Target, the YARHG domain-containing protein from Methyloligella: MQAYVTTAVAYALLLGTTVLATADMLKYDGMCAMGLASGKTIQTNCNISEEIAGMHYCFGSEEAKAKFMETPEPNIAKAEKFYQSLE

Starting nanobody: QVQLVESGGGLVQAGGSLRLSCAASGITSEIIWMAWYRQDPGKQRALVARIFYFGYARYDDSVKGRFTISRDNAKNTVHLQMNSLKPEDTAVYYCNALAQEGLRHYWGQGTQVTVSS

Predicted complex (target, then binder):
Amino acid sequence: MQAYVTTAVAYALLLGTTVLATADMLKYDGMCAMGLASGKTIQTNCNISEEIAGMHYCFGSEEAKAKFMETPEPNIAKAEKFYQSLE
Amino acid sequence: QVQLVESGGGLVQAGGSLRLSCAASGITSEIIWMAWYRQDPGKQRALVARIFYFGYARYDDSVKGRFTISRDNAKNTVHLQMNSLKPEDTAVYYCNALAQEGLRHYWGQGTQVTVSS
Repeated sequence: MQAYVTTAVAYALLLGTTVLATADMLKYDGMCAMGLASGKTIQTNCNISEEIAGMHYCFGSEEAKAKFMETPEPNIAKAEKFYQSLE
Repeated sequence: QVQLVESGGGLVQAGGSLRLSCAASGITSEIIWMAWYRQDPGKQRALVARIFYFGYARYDDSVKGRFTISRDNAKNTVHLQMNSLKPEDTAVYYCNALAQEGLRHYWGQGTQVTVSS
């Protein structure tokens, strides 16, 4: 439980709304999730995003978001694996 | 010949502040992130803070609210503002950059931070 509630900081600046989230709720520090699922590191300003199970995912384009959302669970698994390999 | 050069470390009393700086040269591709790690004697380096191109930052829980990481993309420079320092913050701090080309990590030589009671 601790990884999901460790901070209450930062998400509001990303969307221009009153939605509060921690940096731990922003997946991949704002990199395009579909990019990561495809083995690419694409920086985004998180203007295009989606919330999945309480976590905020960012995308480089509406097309990338749509593709990601066709099969979100496999794409999350791929993105997670690739993101961890950057460590 | 990539170089990451840290500066700003030193000795400070508990409750004080330090500002670490790191300038990266020789990296010709985009830098995915810049980060500060710390190393305690006999331990592996541990992430302290990381910042991405658009300014999104992640912090170790022990430093949240006290440390602020910032990045100047034009100069490939990263800073760590360390406020309300505690003796537990004593460590060697290393600058890290992850470059897009080859997904390669580069490391500085480290700068000592010592916080006295």

The structures and binding outcomes below are all predictions drawn from a modelled interface, not measurements.

## Mutant 1: Y56F

Q: In the binder's CDR2, Y56 rests against target L26, D29 and G30 and hydrogen-bonds to the backbone of target N45. What does Y56F do?

A: Predicted binding is improved, and this mutant becomes the parent. F56 gives up the hydrogen bond but keeps the other contacts and packs against target N45 and C46. This loop patch probably suits a plain aromatic ring better than one bearing a hydroxyl.

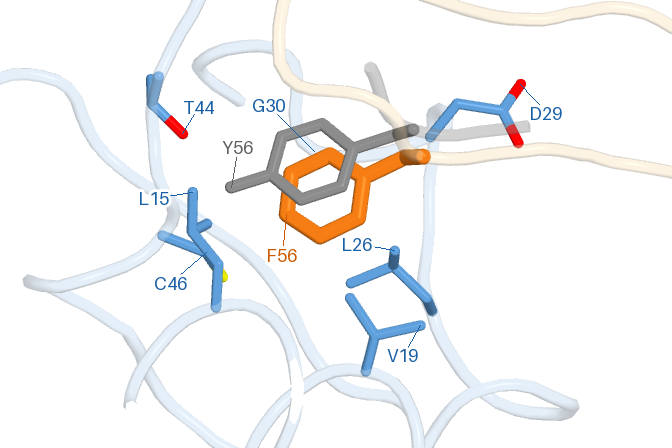
Y56F, with the old side chain gray, the new one orange, and target residues including L26, D29, G30 and C46 blue. Here and below, any dashes link polar atoms that lie close in one sampled model; the description keeps to bonds found in a majority of the models.

## Mutant 2: R50K

Q: Binder R50, in CDR2, forms a salt bridge with target E87. Does R50K make a difference?

A: Predicted binding is essentially unchanged, so the parent stays. K50 makes the same bridge, suggesting that either positive side chain serves.

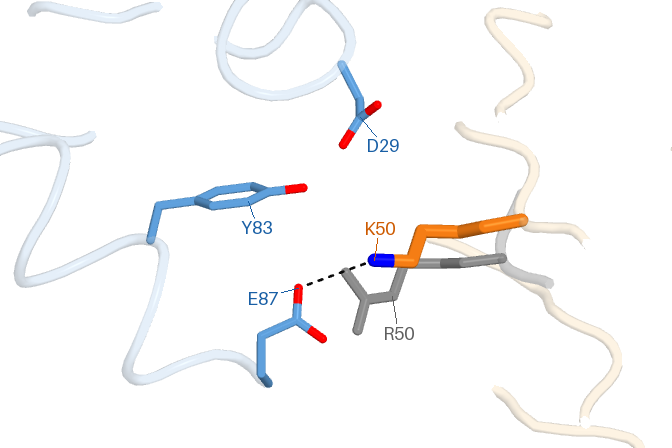
R50K beside target D29, Y83 and E87.

## Mutant 3: F52R+F54T

Q: In CDR2, F52 lies against target D29 and M31, and F54 against target Q43, T44 and N45. How does F52R+F54T fare?

A: Computed binding goes down sharply, and no reliable pose emerges. Threonine may cover the target loop poorly, or arginine may be hard to accommodate at 52; the two effects cannot be separated.

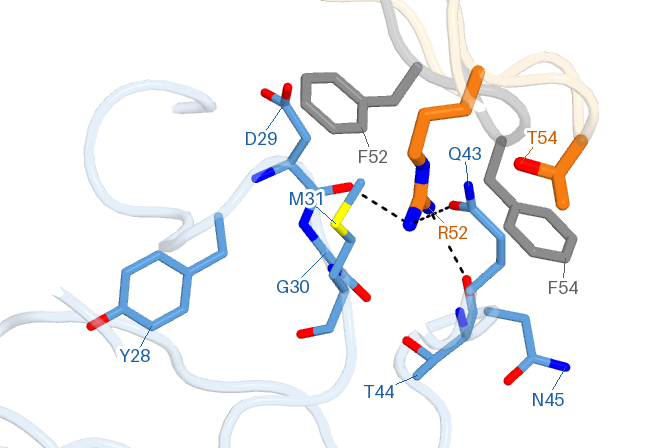
F52R+F54T near target D29, M31, Q43 and N45.

## Mutant 4: W33F+Y53G+F56I

Q: W33 in CDR1 touches target L86. In CDR2, Y53 touches target Q43, and F56 covers target L26, D29, G30, N45 and C46. What follows from W33F+Y53G+F56I?

A: A large predicted loss follows, with the binder's placement uncertain. Each swap shrinks an aromatic side chain, so together they plausibly remove too much packing surface.

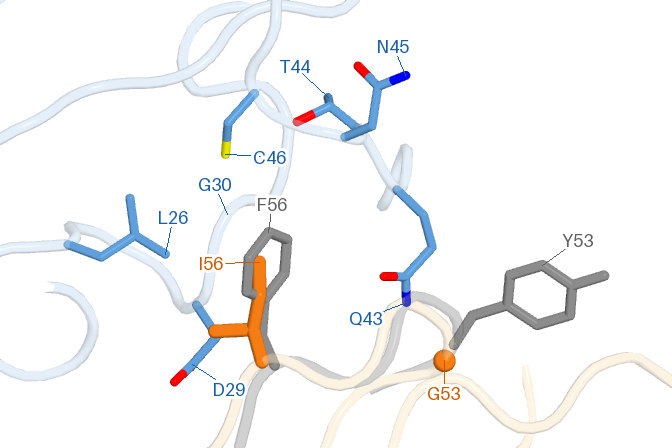
F56I and Y53G with target L26, D29, Q43 and N45.

## Mutant 5: I32L+Q100K

Q: I32 in CDR1 contacts target M31 and T41, while Q100 in CDR3 hydrogen-bonds to that threonine's side chain and backbone. What about I32L+Q100K?

A: It comes out far behind in the prediction. L32 keeps target T41 but trades M31 for Q43, K100 retains only the backbone bond, and binder L103 leaves target F82. The lost hydrophobic contacts may explain the drop.

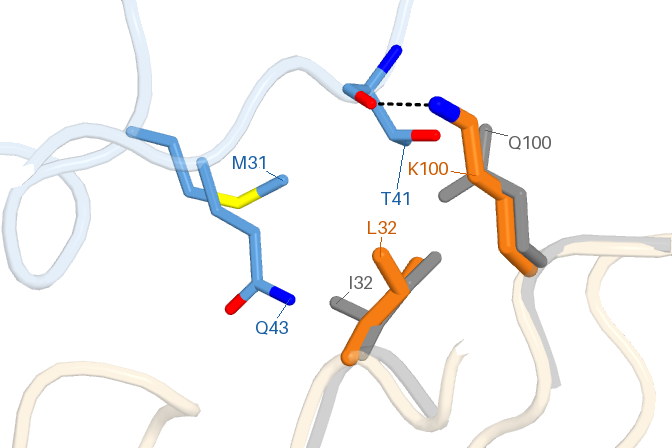
I32L+Q100K around target M31, T41 and Q43.

## Mutant 6: I32P+F56M

Q: Binder I32 sits on target M31 and T41, and binder F56 spans the target loops around G30 and N45. Where does I32P+F56M land?

A: The modelled interface deteriorates badly, leaving no dependable pose. Proline could distort CDR1, and flexible methionine may be a poor substitute for a flat ring.

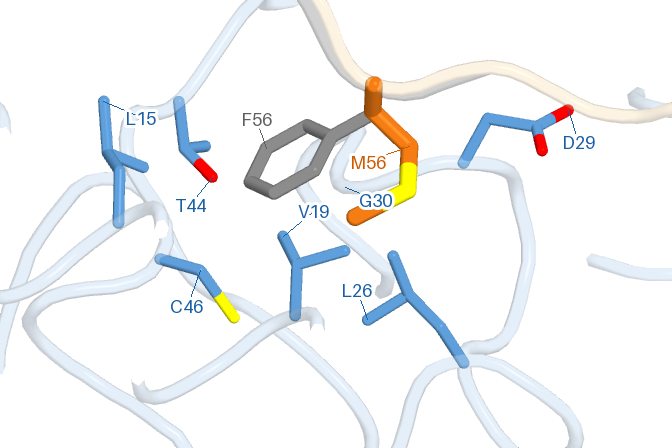
F56M laid onto the parent's pose, near target L26, D29, G30 and C46.

## Mutant 7: E30L+W33H+F56K

Q: In CDR1, E30 grazes target Q43 and W33 meets target L86, while binder F56 lies by target L26 and G30. What does E30L+W33H+F56K bring?

A: Predicted binding is greatly reduced, and the new contacts cannot be trusted. Lysine would put a charge where a nonpolar ring sits, and histidine offers less surface than tryptophan. Either could contribute.

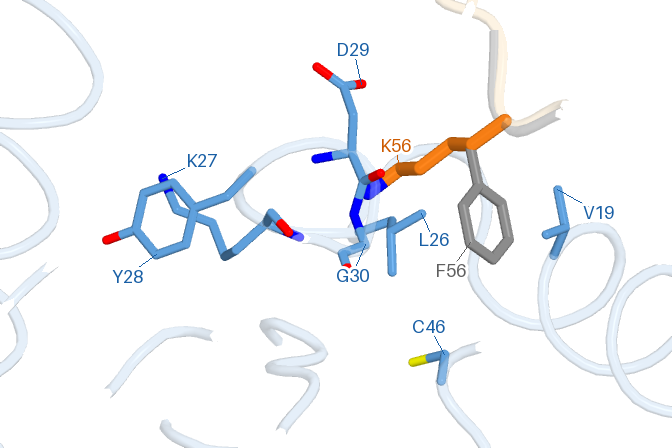
F56K placed on the parent's pose, beside target L26, D29 and G30.

## Mutant 8: I32V+F56Y+L103F

Q: Binder I32 touches target M31 and T41, binder F56 covers the patch around target G30, and L103 in CDR3 leans on target helix residues F82 and L86. How does I32V+F56Y+L103F compare?

A: Computed binding falls steeply, without a settled pose. F56Y undoes the first mutant's gain, and a smaller residue at 32 or a bulkier one at 103 may further spoil the fit.

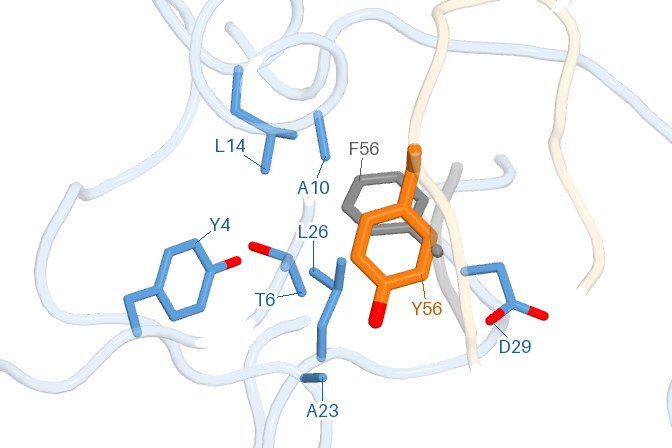
F56Y with target A23, L26 and D29.

## Mutant 9: I32P+F54L+F56Y

Q: Binder I32 meets target M31 and T41, binder F54 lines target Q43 to N45, and binder F56 bridges the target loops holding L26 and C46. What happens with I32P+F54L+F56Y?

A: The predicted loss is large, and the binder shifts position. P32 moves to target Q43 and T44, L54 only brushes target N45, C46 and H56, and Y56 keeps just target L26. Binder L103 also loses target L86. The parent's side chains probably help fix its orientation.

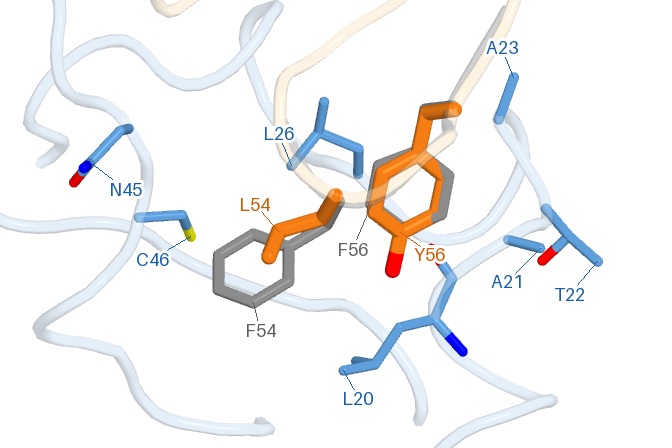
F56Y and F54L near target L26, N45 and C46, with the parent laid onto the mutant's pose.

## Mutant 10: I32H+F56I+R58E

Q: R58 in CDR2 forms a salt bridge with target D29, which binder F56 also touches, and binder I32 contacts target M31 and T41. What is the effect of I32H+F56I+R58E?

A: The mutant finishes far behind in the prediction and has no credible pose. Glutamate at 58 would likely repel target D29, though the other swaps may share the blame.

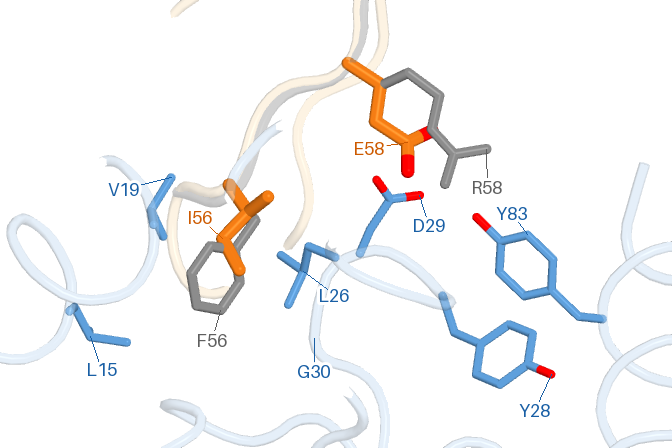
F56I and R58E overlaid on the parent's pose, with target L26, D29 and Y83.

## Mutant 11: F52S+Q100L

Q: Binder F52 presses against target D29 and M31, and binder Q100 hydrogen-bonds to target T41. How does F52S+Q100L turn out?

A: The modelled interface improves, and both swaps enter the parent. S52 only skims target D29 and Q43, and L100 hardly reaches target T41, but binder W33 gains packing against target D29 and Y83. A small residue at 52 may let the tryptophan settle closer, although neither swap is tested alone.

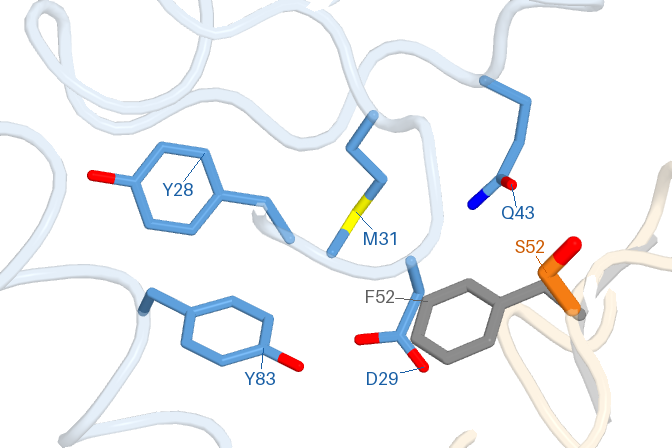
F52S among target D29, M31, Q43 and Y83.

## Mutant 12: F56D+L98A

Q: Binder F56 covers target L26, D29, G30, N45 and C46, while L98 in CDR3 lightly touches target L86. What does F56D+L98A do?

A: Predicted binding is strongly reduced, and the pose becomes uncertain. The likelier cause is aspartate, which removes the ring and would bring a negative charge next to target D29.

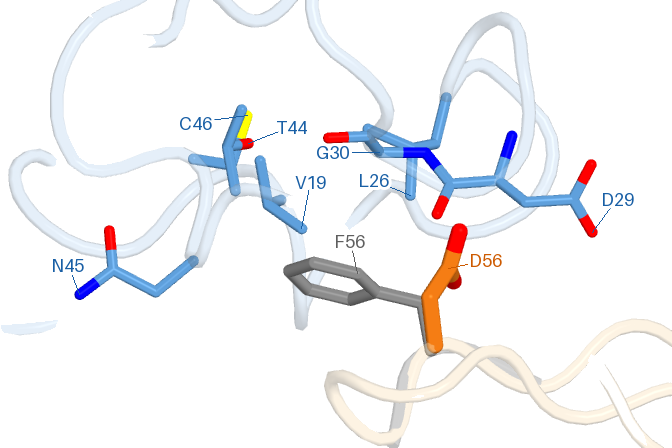
F56D set on the parent's pose, near target L26, D29, N45 and C46.

## Mutant 13: I32G+F54L

Q: In this parent, I32 contacts target T41 and F54 runs along target Q43, T44 and N45. What comes of I32G+F54L?

A: Computed binding drops a long way, with no clear placement. Glycine removes a side chain and may loosen CDR1, while leucine may not reproduce the ring's broad contact.

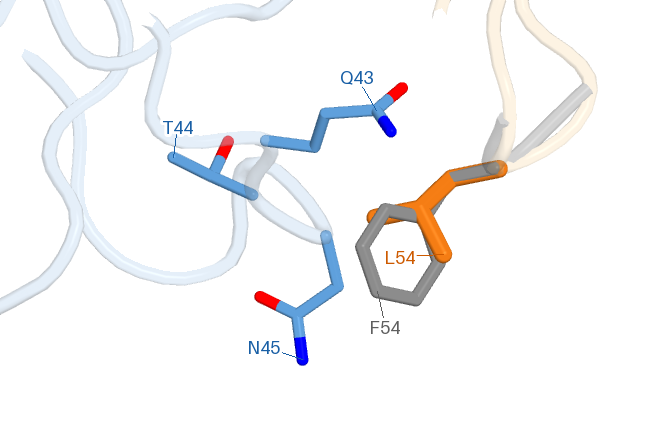
F54L next to target Q43, T44 and N45.

## Mutant 14: R50K+F54Y+L100Q

Q: Binder R50 now forms salt bridges with target D29 and E87 and a hydrogen bond with target Y83. Binder F54 lines target Q43 to N45, and binder L100 grazes target T41. How does R50K+F54Y+L100Q fare?

A: It comes out ahead in the prediction and becomes the parent. K50 keeps arginine's partners and also packs against target D29, Y54 holds the same loop, and Q100 regains a hydrogen bond to target T41. Binder R58 adds a salt bridge to target E87, while binder W33 loses target D29. The richer polar network may be responsible, but no single swap can be credited.

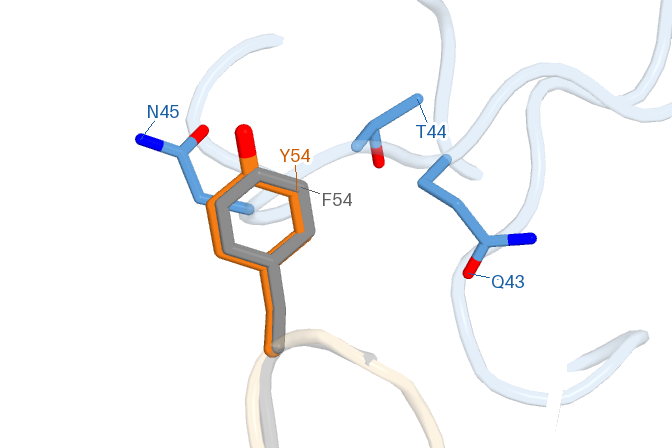
F54Y alongside target Q43, T44 and N45.

## Mutant 15: Y53D+Q100Y+H105R

Q: Binder Y53 rests on target Q43. In CDR3, Q100 hydrogen-bonds to target T41, and H105 to the backbone of target L86. What about Y53D+Q100Y+H105R?

A: The result is a heavy predicted loss with no trustworthy pose. Removing the ring at 53 or crowding CDR3 could matter, but there are no contacts to settle the cause.

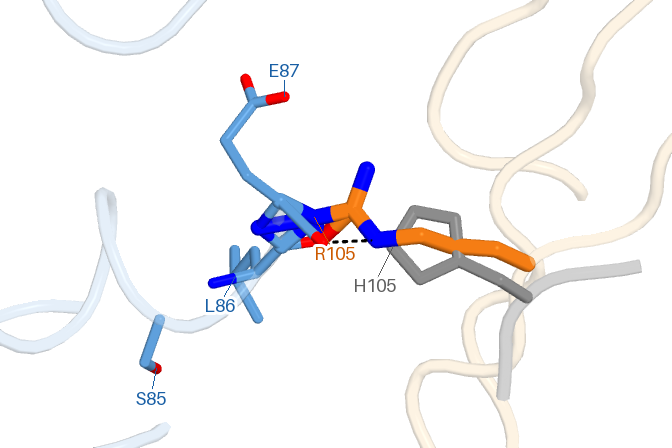
H105R by target S85, L86 and E87.

## Mutant 16: S52T+R58F

Q: Binder S52 touches target D29, and binder R58 pairs with target D29 and E87 while hydrogen-bonding to target Y83. Where does S52T+R58F land?

A: The modelled interface deteriorates markedly. T52 still touches target D29, and F58 packs against target A23, L26 and D29 but cannot make arginine's polar links. Binder W33 loses target M31, Y83 and E87. Added hydrophobic contact apparently fails to make up for these losses.

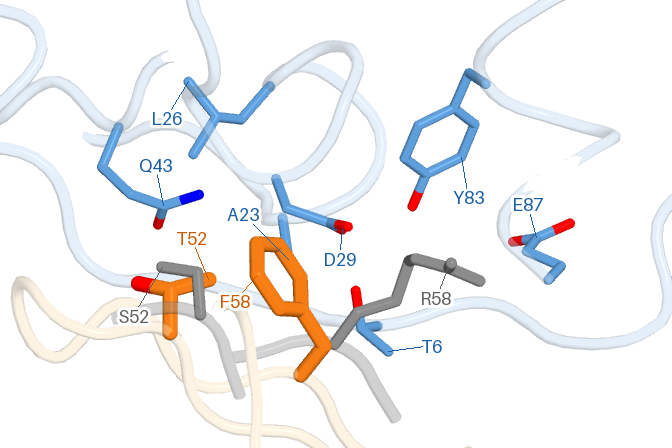
S52T+R58F with target A23, L26, D29, Y83 and E87.

## Mutant 17: I32S+L98A+L103F

Q: Binder I32 contacts target M31 and T41. In CDR3, L98 brushes target L86, and L103 lies against target F82 and L86. What follows from I32S+L98A+L103F?

A: Predicted binding is much reduced. S32 touches target Q43 instead, A98 has no stable contact, and F103 keeps only target L86. Binder W33 also loses target Y83, L86 and E87, suggesting a poorer fit along the helix.

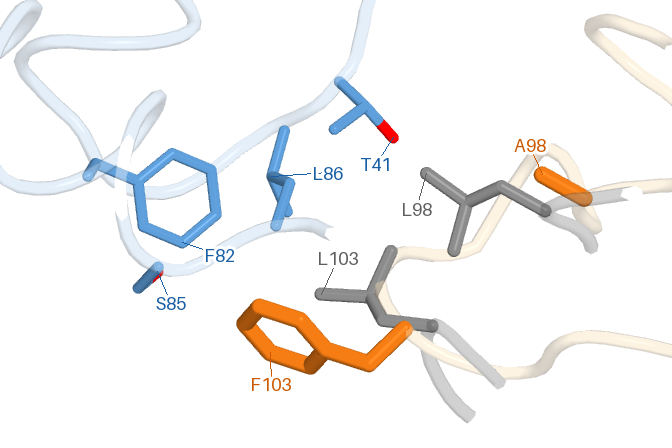
L103F and L98A near target F82, S85 and L86.

## What the predictions favor

The best design is mutant 14, far ahead of the start in the prediction. It carries R50K+F52S+F54Y+Y56F, with Q100 restored.

Final nanobody: QVQLVESGGGLVQAGGSLRLSCAASGITSEIIWMAWYRQDPGKQRALVAKISYYGFARYDDSVKGRFTISRDNAKNTVHLQMNSLKPEDTAVYYCNALAQEGLRHYWGQGTQVTVSS

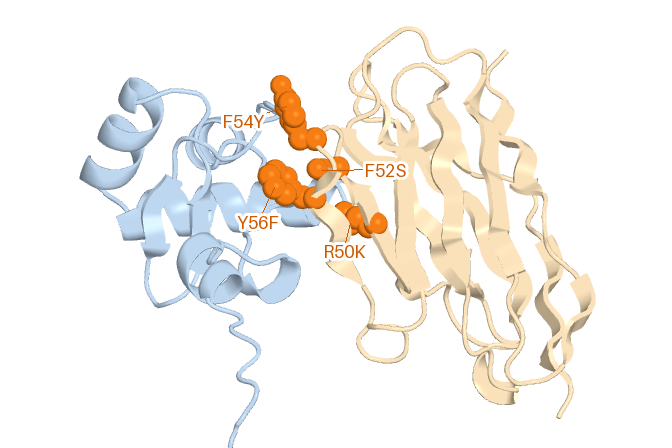
The final complex, with the target pale blue, the binder pale orange and side chains that differ from the start as orange spheres.

Against the target's loops, the predictions favor aromatic rings in CDR2: phenylalanine at 56, phenylalanine or tyrosine at 54, and tyrosine at 53. Only Y56F shows a gain on its own. At 52, a small serine appears to suit, perhaps by leaving room for binder W33 to reach target Y83.

Acidic target D29 and E87 favor positive partners, with lysine or arginine at binder position 50 and arginine at 58. Framework K64 pairs with target D24 but is never varied. Binder I32, W33 and L103 supply hydrophobic packing against target M31, T41 and the helix from F82 to L86. Binder Q100 and H105 add hydrogen bonds, although leucine at 100 also appears in a predicted gain.

The predictions argue against replacing I32, removing the rings at 53, 54 or 56, shrinking W33, enlarging L103, or placing acidic residues near target D29. These warnings all come from combined swaps, so each one's share of the predicted loss remains uncertain.